The target is SdhE from Aeromonadales, an assembly factor that helps attach FAD to succinate dehydrogenase. The site is a patch formed by two helical stretches and the loops beside them, and the binder is a 120-residue nanobody. All structures and outcomes here are computed predictions, with nothing measured at the bench.

Target sequence: MQDIEWGKIKWQSRRGMRELDLMLLPFVEHDLPNMDEAAVDAYIDLLKATDLELFRWLHGSAEPDSKSRKDMIATIIKCHEGRKGREGV

Starting nanobody: QVQLVETGGGLVQAGGSLRLSCAASGNISSIFQYGWFRQAPGKQRELVAAIDRNGYTYYADSVKGRFTISRDNTKGSVYLQMNSLKPEDTAVYYCAARDRSEDGPDYNYWGRGTQVTVSS

The two are predicted to dock like this:
């Protein structure tokens, strides 16, 4: 855990696609650091997916092929919805 | 369809400076990230610095404050200014680029590399 390269993970989370960046960047900055090593490893694995795969999974039009990726996607969505619940629009 | 060519490598004394240049050609309008990697003998290739089309940058901790990445959007050129060089910076330096491909977050295009040697 002490050798986690947070700068690299944050850089790899920047997909340059608004729909992804709005979900991934707050997650890696504010939520993931409070989670355990297994969650960090699962997130690093998730970042290996293509932008189209991530978009489809995060918006519910497809599901990942693995339990680990499914659980991480669900976690990201939950954190995003918790954050968005306070916005007026 | 993107070609990357590095120049500016060489031999320099510790404490000195070098400026690496990377000329990108081909279908470069689709590129949204450039990076400089390095590989020392017996070590894995590592990302040293990166820049995206919006100007956001990344630096490895080992080079923060000494190296600066920049780009010229009109020429498709990417630069790495390396100051306060140390013998530990000795490596082959590679320019790399990433477009929004279906292959994931990996850099898709690579130059051949340029040798940087820092003597004590």
């Amino acid at each position: 855990m002490q050798d986690i390269e947070w700068g690299k993970i944050k850089w790899q989370s920047r997909r340059g696609m608004r729909e992804l960046d709005l979900m991934l960047l707050p997650f890696v900055e504010h939520d993931l650091p409070n989670m355990d090593e297994a969650a960090v490893d699962a997130y690093i694995d998730l970042l290996k997916a293509t932008d189209l795969e991530l978009f489809r999974w995060l918006h519910g039009s497809a599901e990942p092929d693995s339990k680990s990726r499914k659980d991480m996607i669900a976690t990201i969505i939950k954190c995003h919805e918790g954050r968005k619940g306070r916005e007026g629009v | 369809q993107v070609q990357l060519v590095e120049t500016g490598g060489g031999l320099v004394q510790a404490g000195g400076s070098l400026r690496l240049s990377c000329a990108a050609s081909g279908n470069i309008s689709s590129i949204f990230q450039y990076g400089w990697f390095r590989q020392a003998p017996g070590k894995q290739r590592e990302l040293v610095a990166a820049i995206d089309r919006n100007g956001y940058t990344y630096y490895a901790d080992s080079v923060k404050g000494r190296f600066t990445i920049s780009r010229d959007n009109t020429k498709g050129s990417v630069y790495l200014q390396m100051n306060s060089l140390k013998p530990e910076d000795t490596a082959v330096y590679y320019c790399a680029a990433r477009d929004r491909s279906e292959d994931g977050p990996d850099y898709n295009y690579w130059g051949r590399g340029t040798q940087v040697t820092v003597s004590s």

Numbering runs sequentially along each chain and follows no antibody scheme. At the start, the nanobody's Gln33 in CDR1 and Ala50, Asp52 and Tyr58 in CDR2 gather around the target's helical Trp11. Tyr58 also covers target Gly7 and Lys8, while binder Tyr56 lies against target Arg14. In CDR3, Arg100 hydrogen-bonds to the backbone of target Arg15 and Gly16 and forms a salt bridge with target Asp51, and binder Arg98 sits near the like charge of Arg15.

The first design makes the substitution Tyr34→Val, and predicted affinity is essentially unchanged. Neither side chain at this CDR1 position keeps a steady contact with SdhE, which probably explains why exchanging a ring for a small branched group matters so little. The starting nanobody remains the running best.

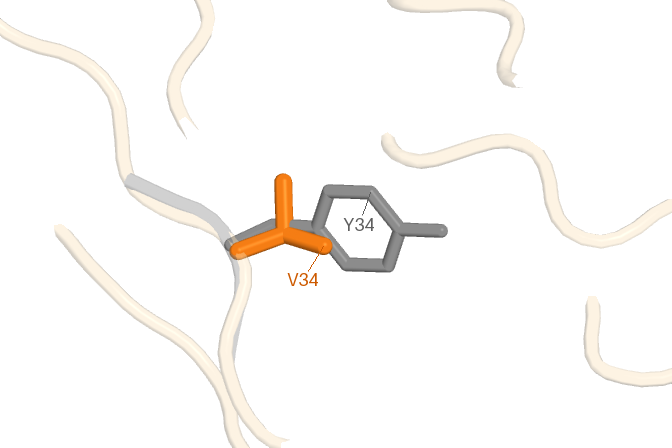
Tyr34→Val has no target residue near enough to draw; close-ups show the old side chain in gray, the new one in orange and target residues in blue. Dashes in these pictures mark polar contacts in a single prediction; the text follows the consensus of the predictions, so the two can differ.

Next, Phe32→Val in CDR1 comes with Ile51→Pro and Tyr58→Asp in CDR2, and predicted affinity is lower. The variant cannot be placed reliably on the target, so its contacts are unknown. Phe32 and Ile51 only graze SdhE beforehand, making the loss of the Tyr58 ring a plausible cause, though proline could also distort the CDR2 backbone.

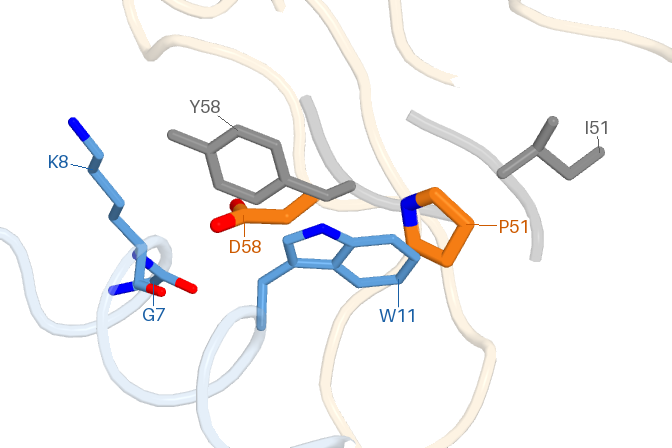
Tyr58→Asp and Ile51→Pro are overlaid on the earlier pose, with target Gly7, Lys8 and Trp11.

Combining Phe32→Tyr, Tyr58→Met and Asp103→Ser lowers predicted affinity and leaves the binding mode uncertain. Methionine is hydrophobic but lacks the flat face that Tyr58 offers the target helix. That may matter, but it cannot be separated from the added hydroxyl at 32 or the change to CDR3's Asp103, which brushes target Thr50 in the running best.

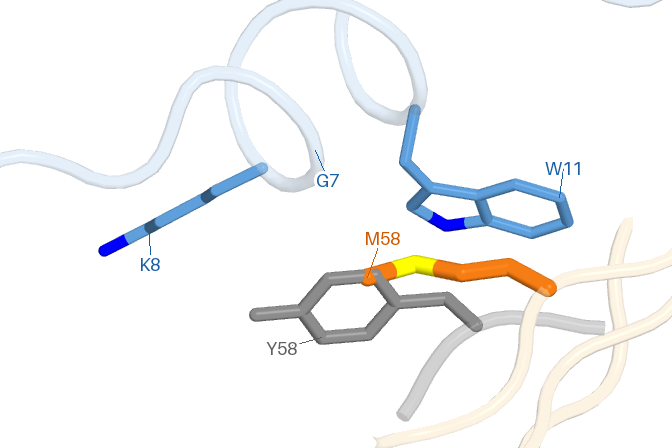
Tyr58→Met is shown with target Gly7, Lys8 and Trp11.

With Ile51→Leu, Gly104→His and Tyr107→Phe, predicted affinity comes out lower. No dependable pose emerges. In the running best, Ile51 and Tyr107 lightly touch target Trp11, and CDR3's Gly104 skims target Arg15, Lys48, Ala49 and Thr50. A histidine may be hard to fit where glycine passes so close, although this design does not isolate it.

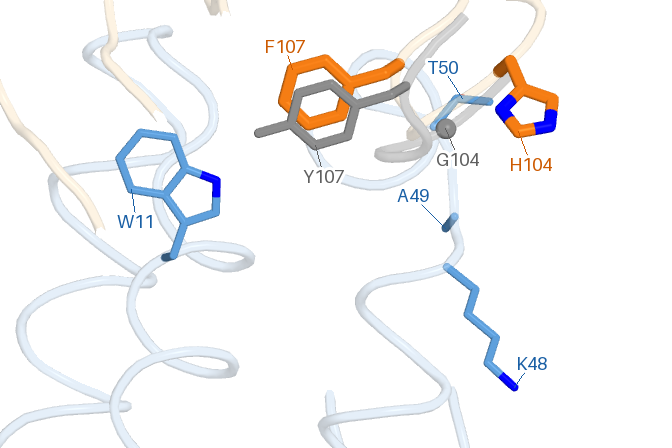
Gly104→His and Tyr107→Phe appear with target Trp11, Lys48, Ala49 and Thr50.

Three adjacent CDR3 substitutions, Ser101→Gly, Glu102→Arg and Asp103→Gly, give higher predicted affinity. The old segment does little more than brush target Thr50. Now Gly103 makes a backbone-to-backbone hydrogen bond with target Asp51, Arg102 grazes the same residue, and Gly101 lightly meets target Arg15, Met17 and Asp51. The glycines probably let the loop approach more closely, and shedding two acids near Asp51 may help too. All three are carried forward in the new running best.

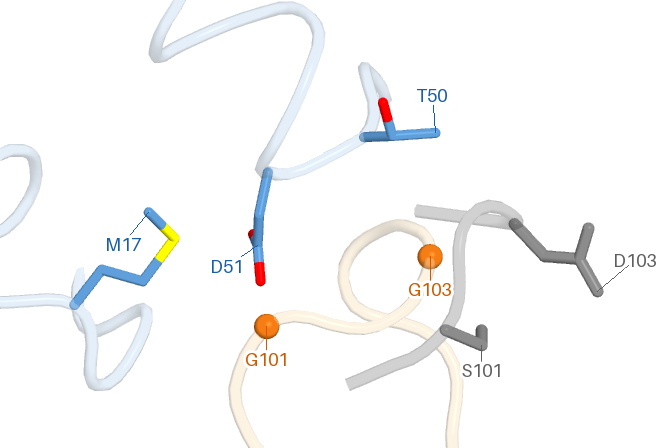
Asp103→Gly and Ser101→Gly are drawn with target Met17, Thr50 and Asp51.

On that background, Asp52→Asn makes predicted affinity far lower. In the running best, this CDR2 aspartate rests against target Trp11 and forms a salt bridge with target Arg14, whereas the variant has no trustworthy placement. Asparagine is nearly the same size but neutral, so the lost charge is the likely explanation.

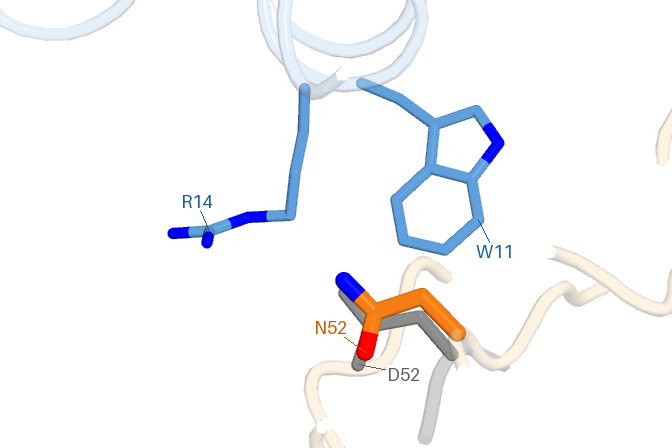
Asp52→Asn is shown beside target Trp11 and Arg14.

A design with Asp52→Glu, Tyr58→Gln and Arg98→Met has much lower predicted affinity, and its position on SdhE is unresolved. Glutamate keeps the charge at 52 but moves it outward, and glutamine removes the ring at 58. Methionine relieves Arg98's closeness to target Arg15 while giving up the salt bridge it now makes with target Asp51. Any of these could contribute.

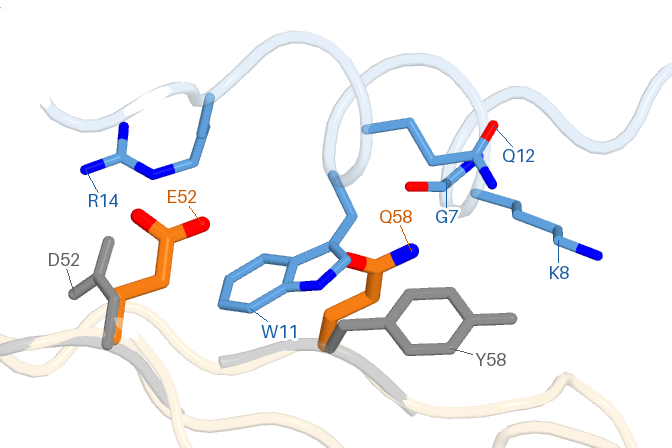
Tyr58→Gln and Asp52→Glu are overlaid on the earlier pose, with target Gly7, Lys8, Trp11, Gln12 and Arg14.

Tyr107→Asn in CDR3 lowers predicted affinity. The tyrosine only just reaches target Trp11 and the asparagine has no steady contact, yet the pose shifts. Binder Gln33, Phe37 and Leu47 gain contacts with target Arg14, Trp11 and Gly7 respectively, while Asp52 loses Trp11 and Tyr58 loses both Lys8 and Trp11. Tyr107 may therefore help set the binding orientation despite touching so little.

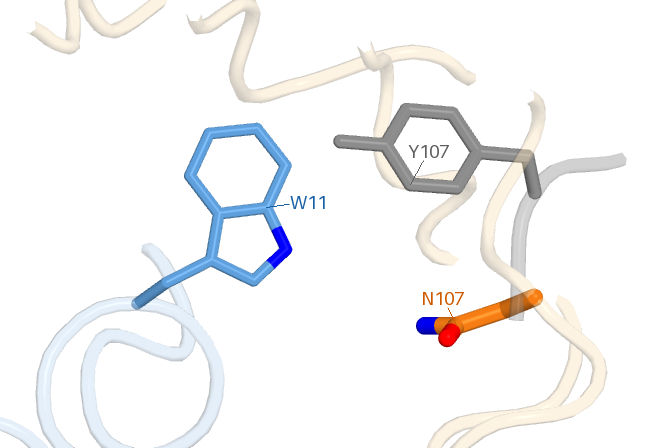
Tyr107→Asn is pictured with target Trp11.

Tried alone, Ile51→Leu leaves predicted affinity about level and is not kept. Both isomers make only glancing contact with target Trp11. This suggests that the earlier loss with Leu51 owes more to the accompanying changes at 104 and 107, although the background differs.

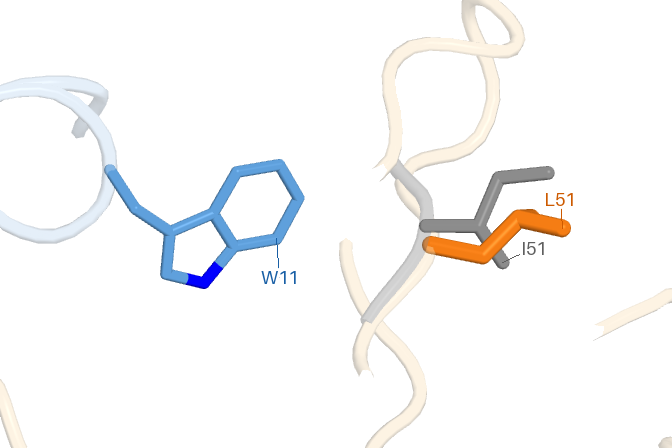
Ile51→Leu appears next to target Trp11.

With Pro105→Asp in CDR3, predicted affinity is far higher. Proline lies against target Lys48, whereas aspartate only brushes Lys48 and Gln12. The more telling changes are nearby: binder Gly101 and Gly104 gain backbone-to-backbone hydrogen bonds with target Asp51 and Leu47 respectively, while Arg98 loses its salt bridge to Asp51. Removing proline's constraint plausibly lets the loop settle against the target's main chain, and a negative charge may suit the neighborhood of Lys48. This becomes the running best.

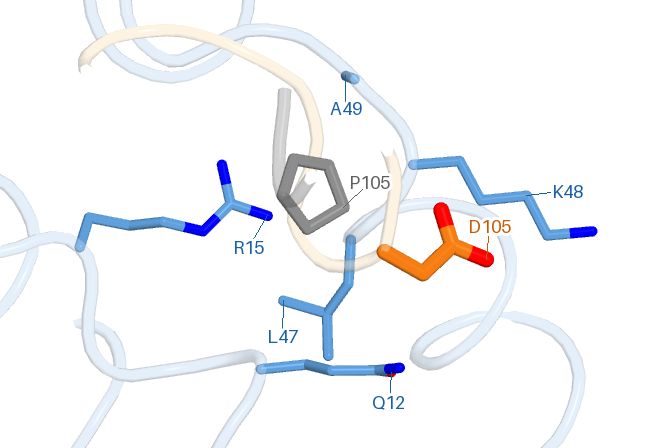
Pro105→Asp is shown among target Gln12, Arg15, Leu47, Lys48 and Ala49.

Together, Tyr56→Glu, Tyr58→Arg and Arg98→Ser send predicted affinity far lower, with no credible pose to inspect. Arg98 has no steady target contact by this point, so suspicion falls on the tyrosines. Both aromatic surfaces disappear, and an arginine at 58 would bring positive charge toward target Lys8.

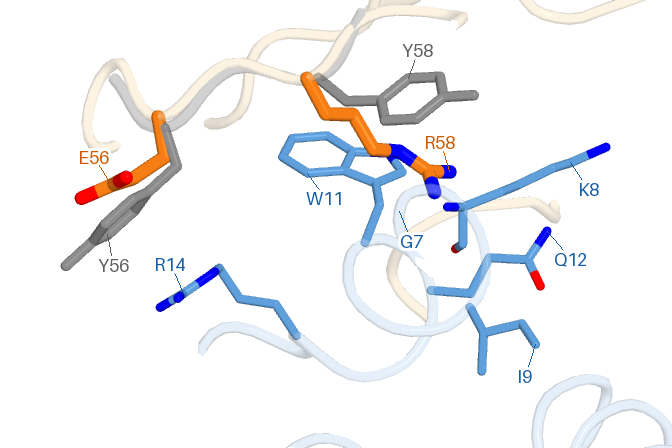
Tyr58→Arg and Tyr56→Glu are overlaid on the earlier pose, with target residues including Lys8, Trp11 and Arg14.

Gly104→Ala makes no appreciable difference to predicted affinity. Alanine preserves the backbone hydrogen bond with target Leu47 and adds contact with Leu47 and Gln12, and binder Asp105 gains a hydrogen bond to Gln12. A methyl group evidently fits, but the extra contacts bring no clear benefit, so glycine stays.

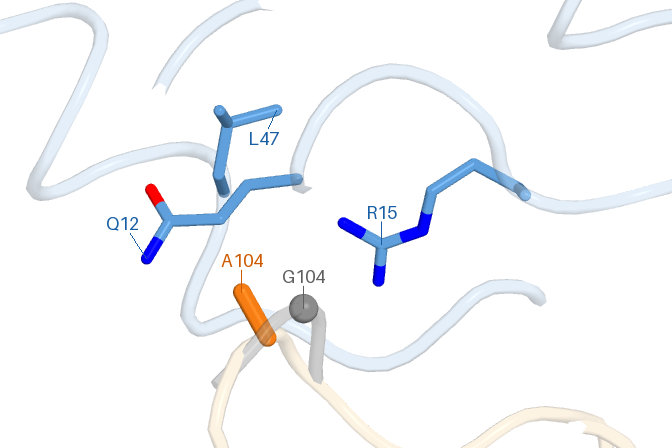
Gly104→Ala is drawn with target Gln12, Arg15 and Leu47.

Asp52→Asn returns, now with Asp105 present, and predicted affinity is lower. Both side chains sit against target Trp11, and Asp52 shows no steady salt bridge in this background, so the contacts do not explain the loss. Longer-range attraction to target Arg14 is one possibility.

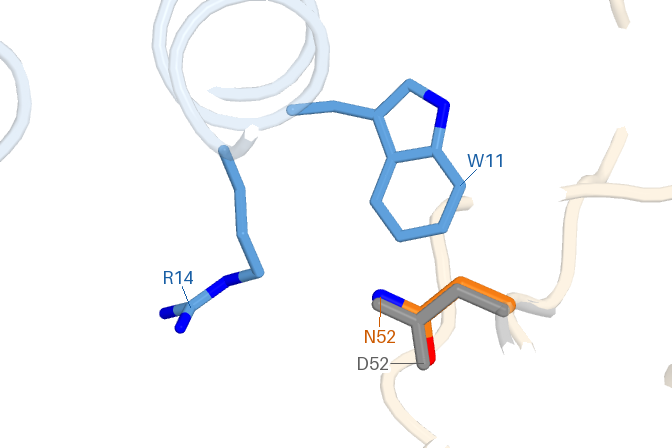
Asp52→Asn is pictured with target Trp11 and Arg14.

The CDR3 combination Arg100→Phe, Gly103→Ser and Gly104→Leu yields far lower predicted affinity and cannot be positioned with confidence. Phenylalanine cannot replace the arginine side chain as a hydrogen-bond donor, which puts the bond to target Gly16 at risk. Side chains at 103 and 104 may also crowd the loop where it runs past target Leu47 through Thr50, since room for alanine at 104 need not mean room for leucine.

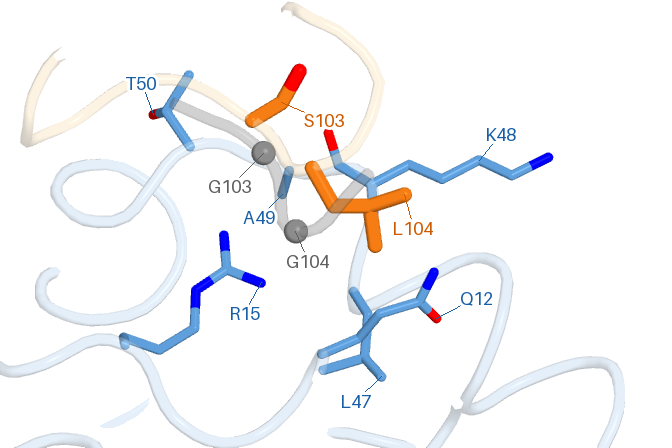
Gly104→Leu and Gly103→Ser appear with target Gln12, Arg15 and Leu47 through Thr50.

For Phe32→Gln, Tyr56→Asp and Gly101→Lys, predicted affinity is much lower. Asp56 keeps contact with target Arg14 and even adds a salt bridge. However, Phe32 rests on target Arg15 and Gly16 in the running best, and glutamine merely grazes Arg15. Lys101 loses glycine's backbone hydrogen bond with target Asp51 and only skims Thr50. Whichever substitution costs most, the new charge pair does not rescue the set.

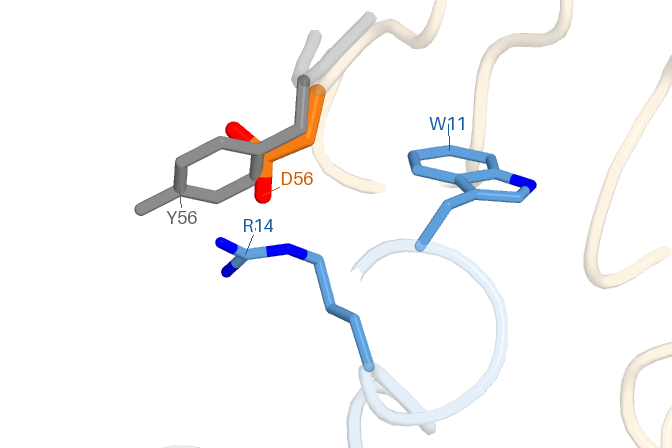
Tyr56→Asp is shown with target Trp11 and Arg14.

The single substitution Tyr58→Trp lowers predicted affinity. Tryptophan still meets target Lys8 and Trp11 but loses Gly7. A glycine leaves a shallow, exposed spot on a helix, and tyrosine seems to fit it better than the larger ring system does.

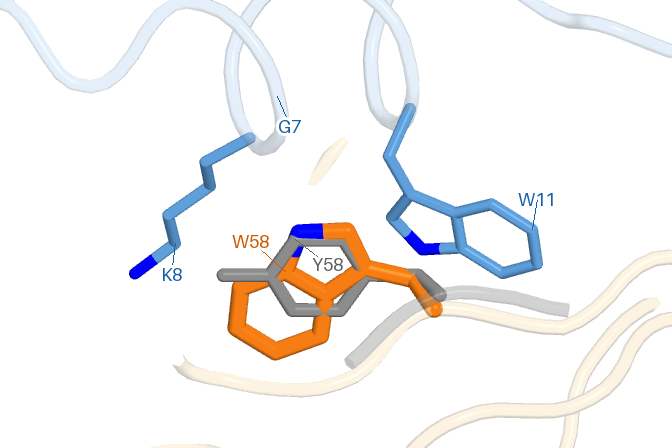
Tyr58→Trp is drawn beside target Gly7, Lys8 and Trp11.

Phe32→Thr, Asp52→Tyr and Gly101→His together leave predicted affinity far lower. With no reliable pose, the explanation rests on the old contacts. The design removes the ring over target Arg15 and Gly16, puts a bulky neutral residue beside target Trp11, and replaces the glycine bonded to target Asp51. Their separate costs are unknown.

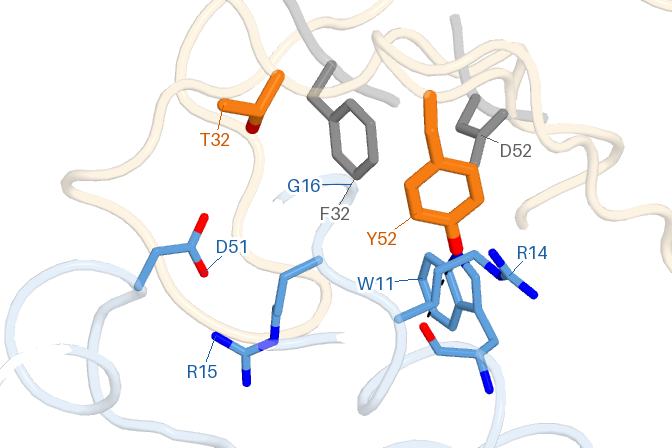
Asp52→Tyr and Phe32→Thr appear with target Trp11, Arg14, Arg15, Gly16 and Asp51.

The best design overall carries Ser101→Gly, Glu102→Arg, Asp103→Gly and Pro105→Asp. Its predicted affinity is far higher than the starting nanobody's, and its interface is modelled with moderate confidence.

Final nanobody: QVQLVETGGGLVQAGGSLRLSCAASGNISSIFQYGWFRQAPGKQRELVAAIDRNGYTYYADSVKGRFTISRDNTKGSVYLQMNSLKPEDTAVYYCAARDRGRGGDDYNYWGRGTQVTVSS

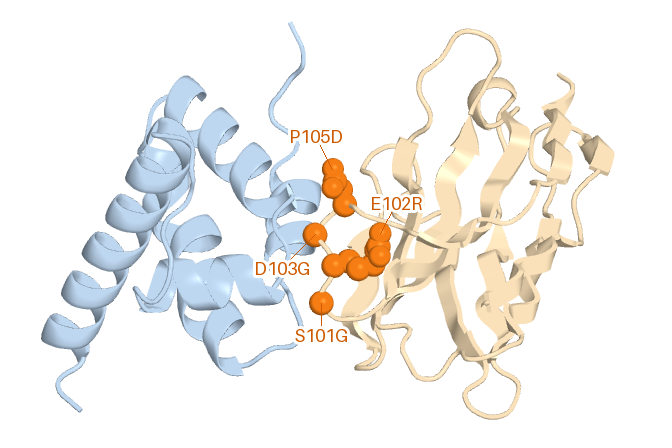
The whole final complex has the target in pale blue, the binder in pale orange and the side chains that differ from the start as orange spheres.

For this face of SdhE, the predictions favor a binder that surrounds target Trp11, here with Gln33, Ala50, Asp52 and Tyr58. The firmest side-chain preferences come from single substitutions: aspartate over asparagine at 52, tyrosine over tryptophan at 58, and tyrosine over asparagine at the peripheral position 107. Rings at binder positions 32 and 56 cover the target's Arg14 to Gly16 loop, and binder Arg100 hydrogen-bonds to its backbone. These look worth keeping, though they are only ever changed in combination.

In CDR3, the predictions favor a glycine-rich stretch whose main chain pairs with target Asp51 and Leu47, with glycine at 101 and 103, glycine or alanine at 104, and aspartate in place of proline at 105. They disfavor designs that put bulky residues at 101 or 104, neutralize Asp52 or strip away the interface aromatics, even when a new salt bridge forms in return.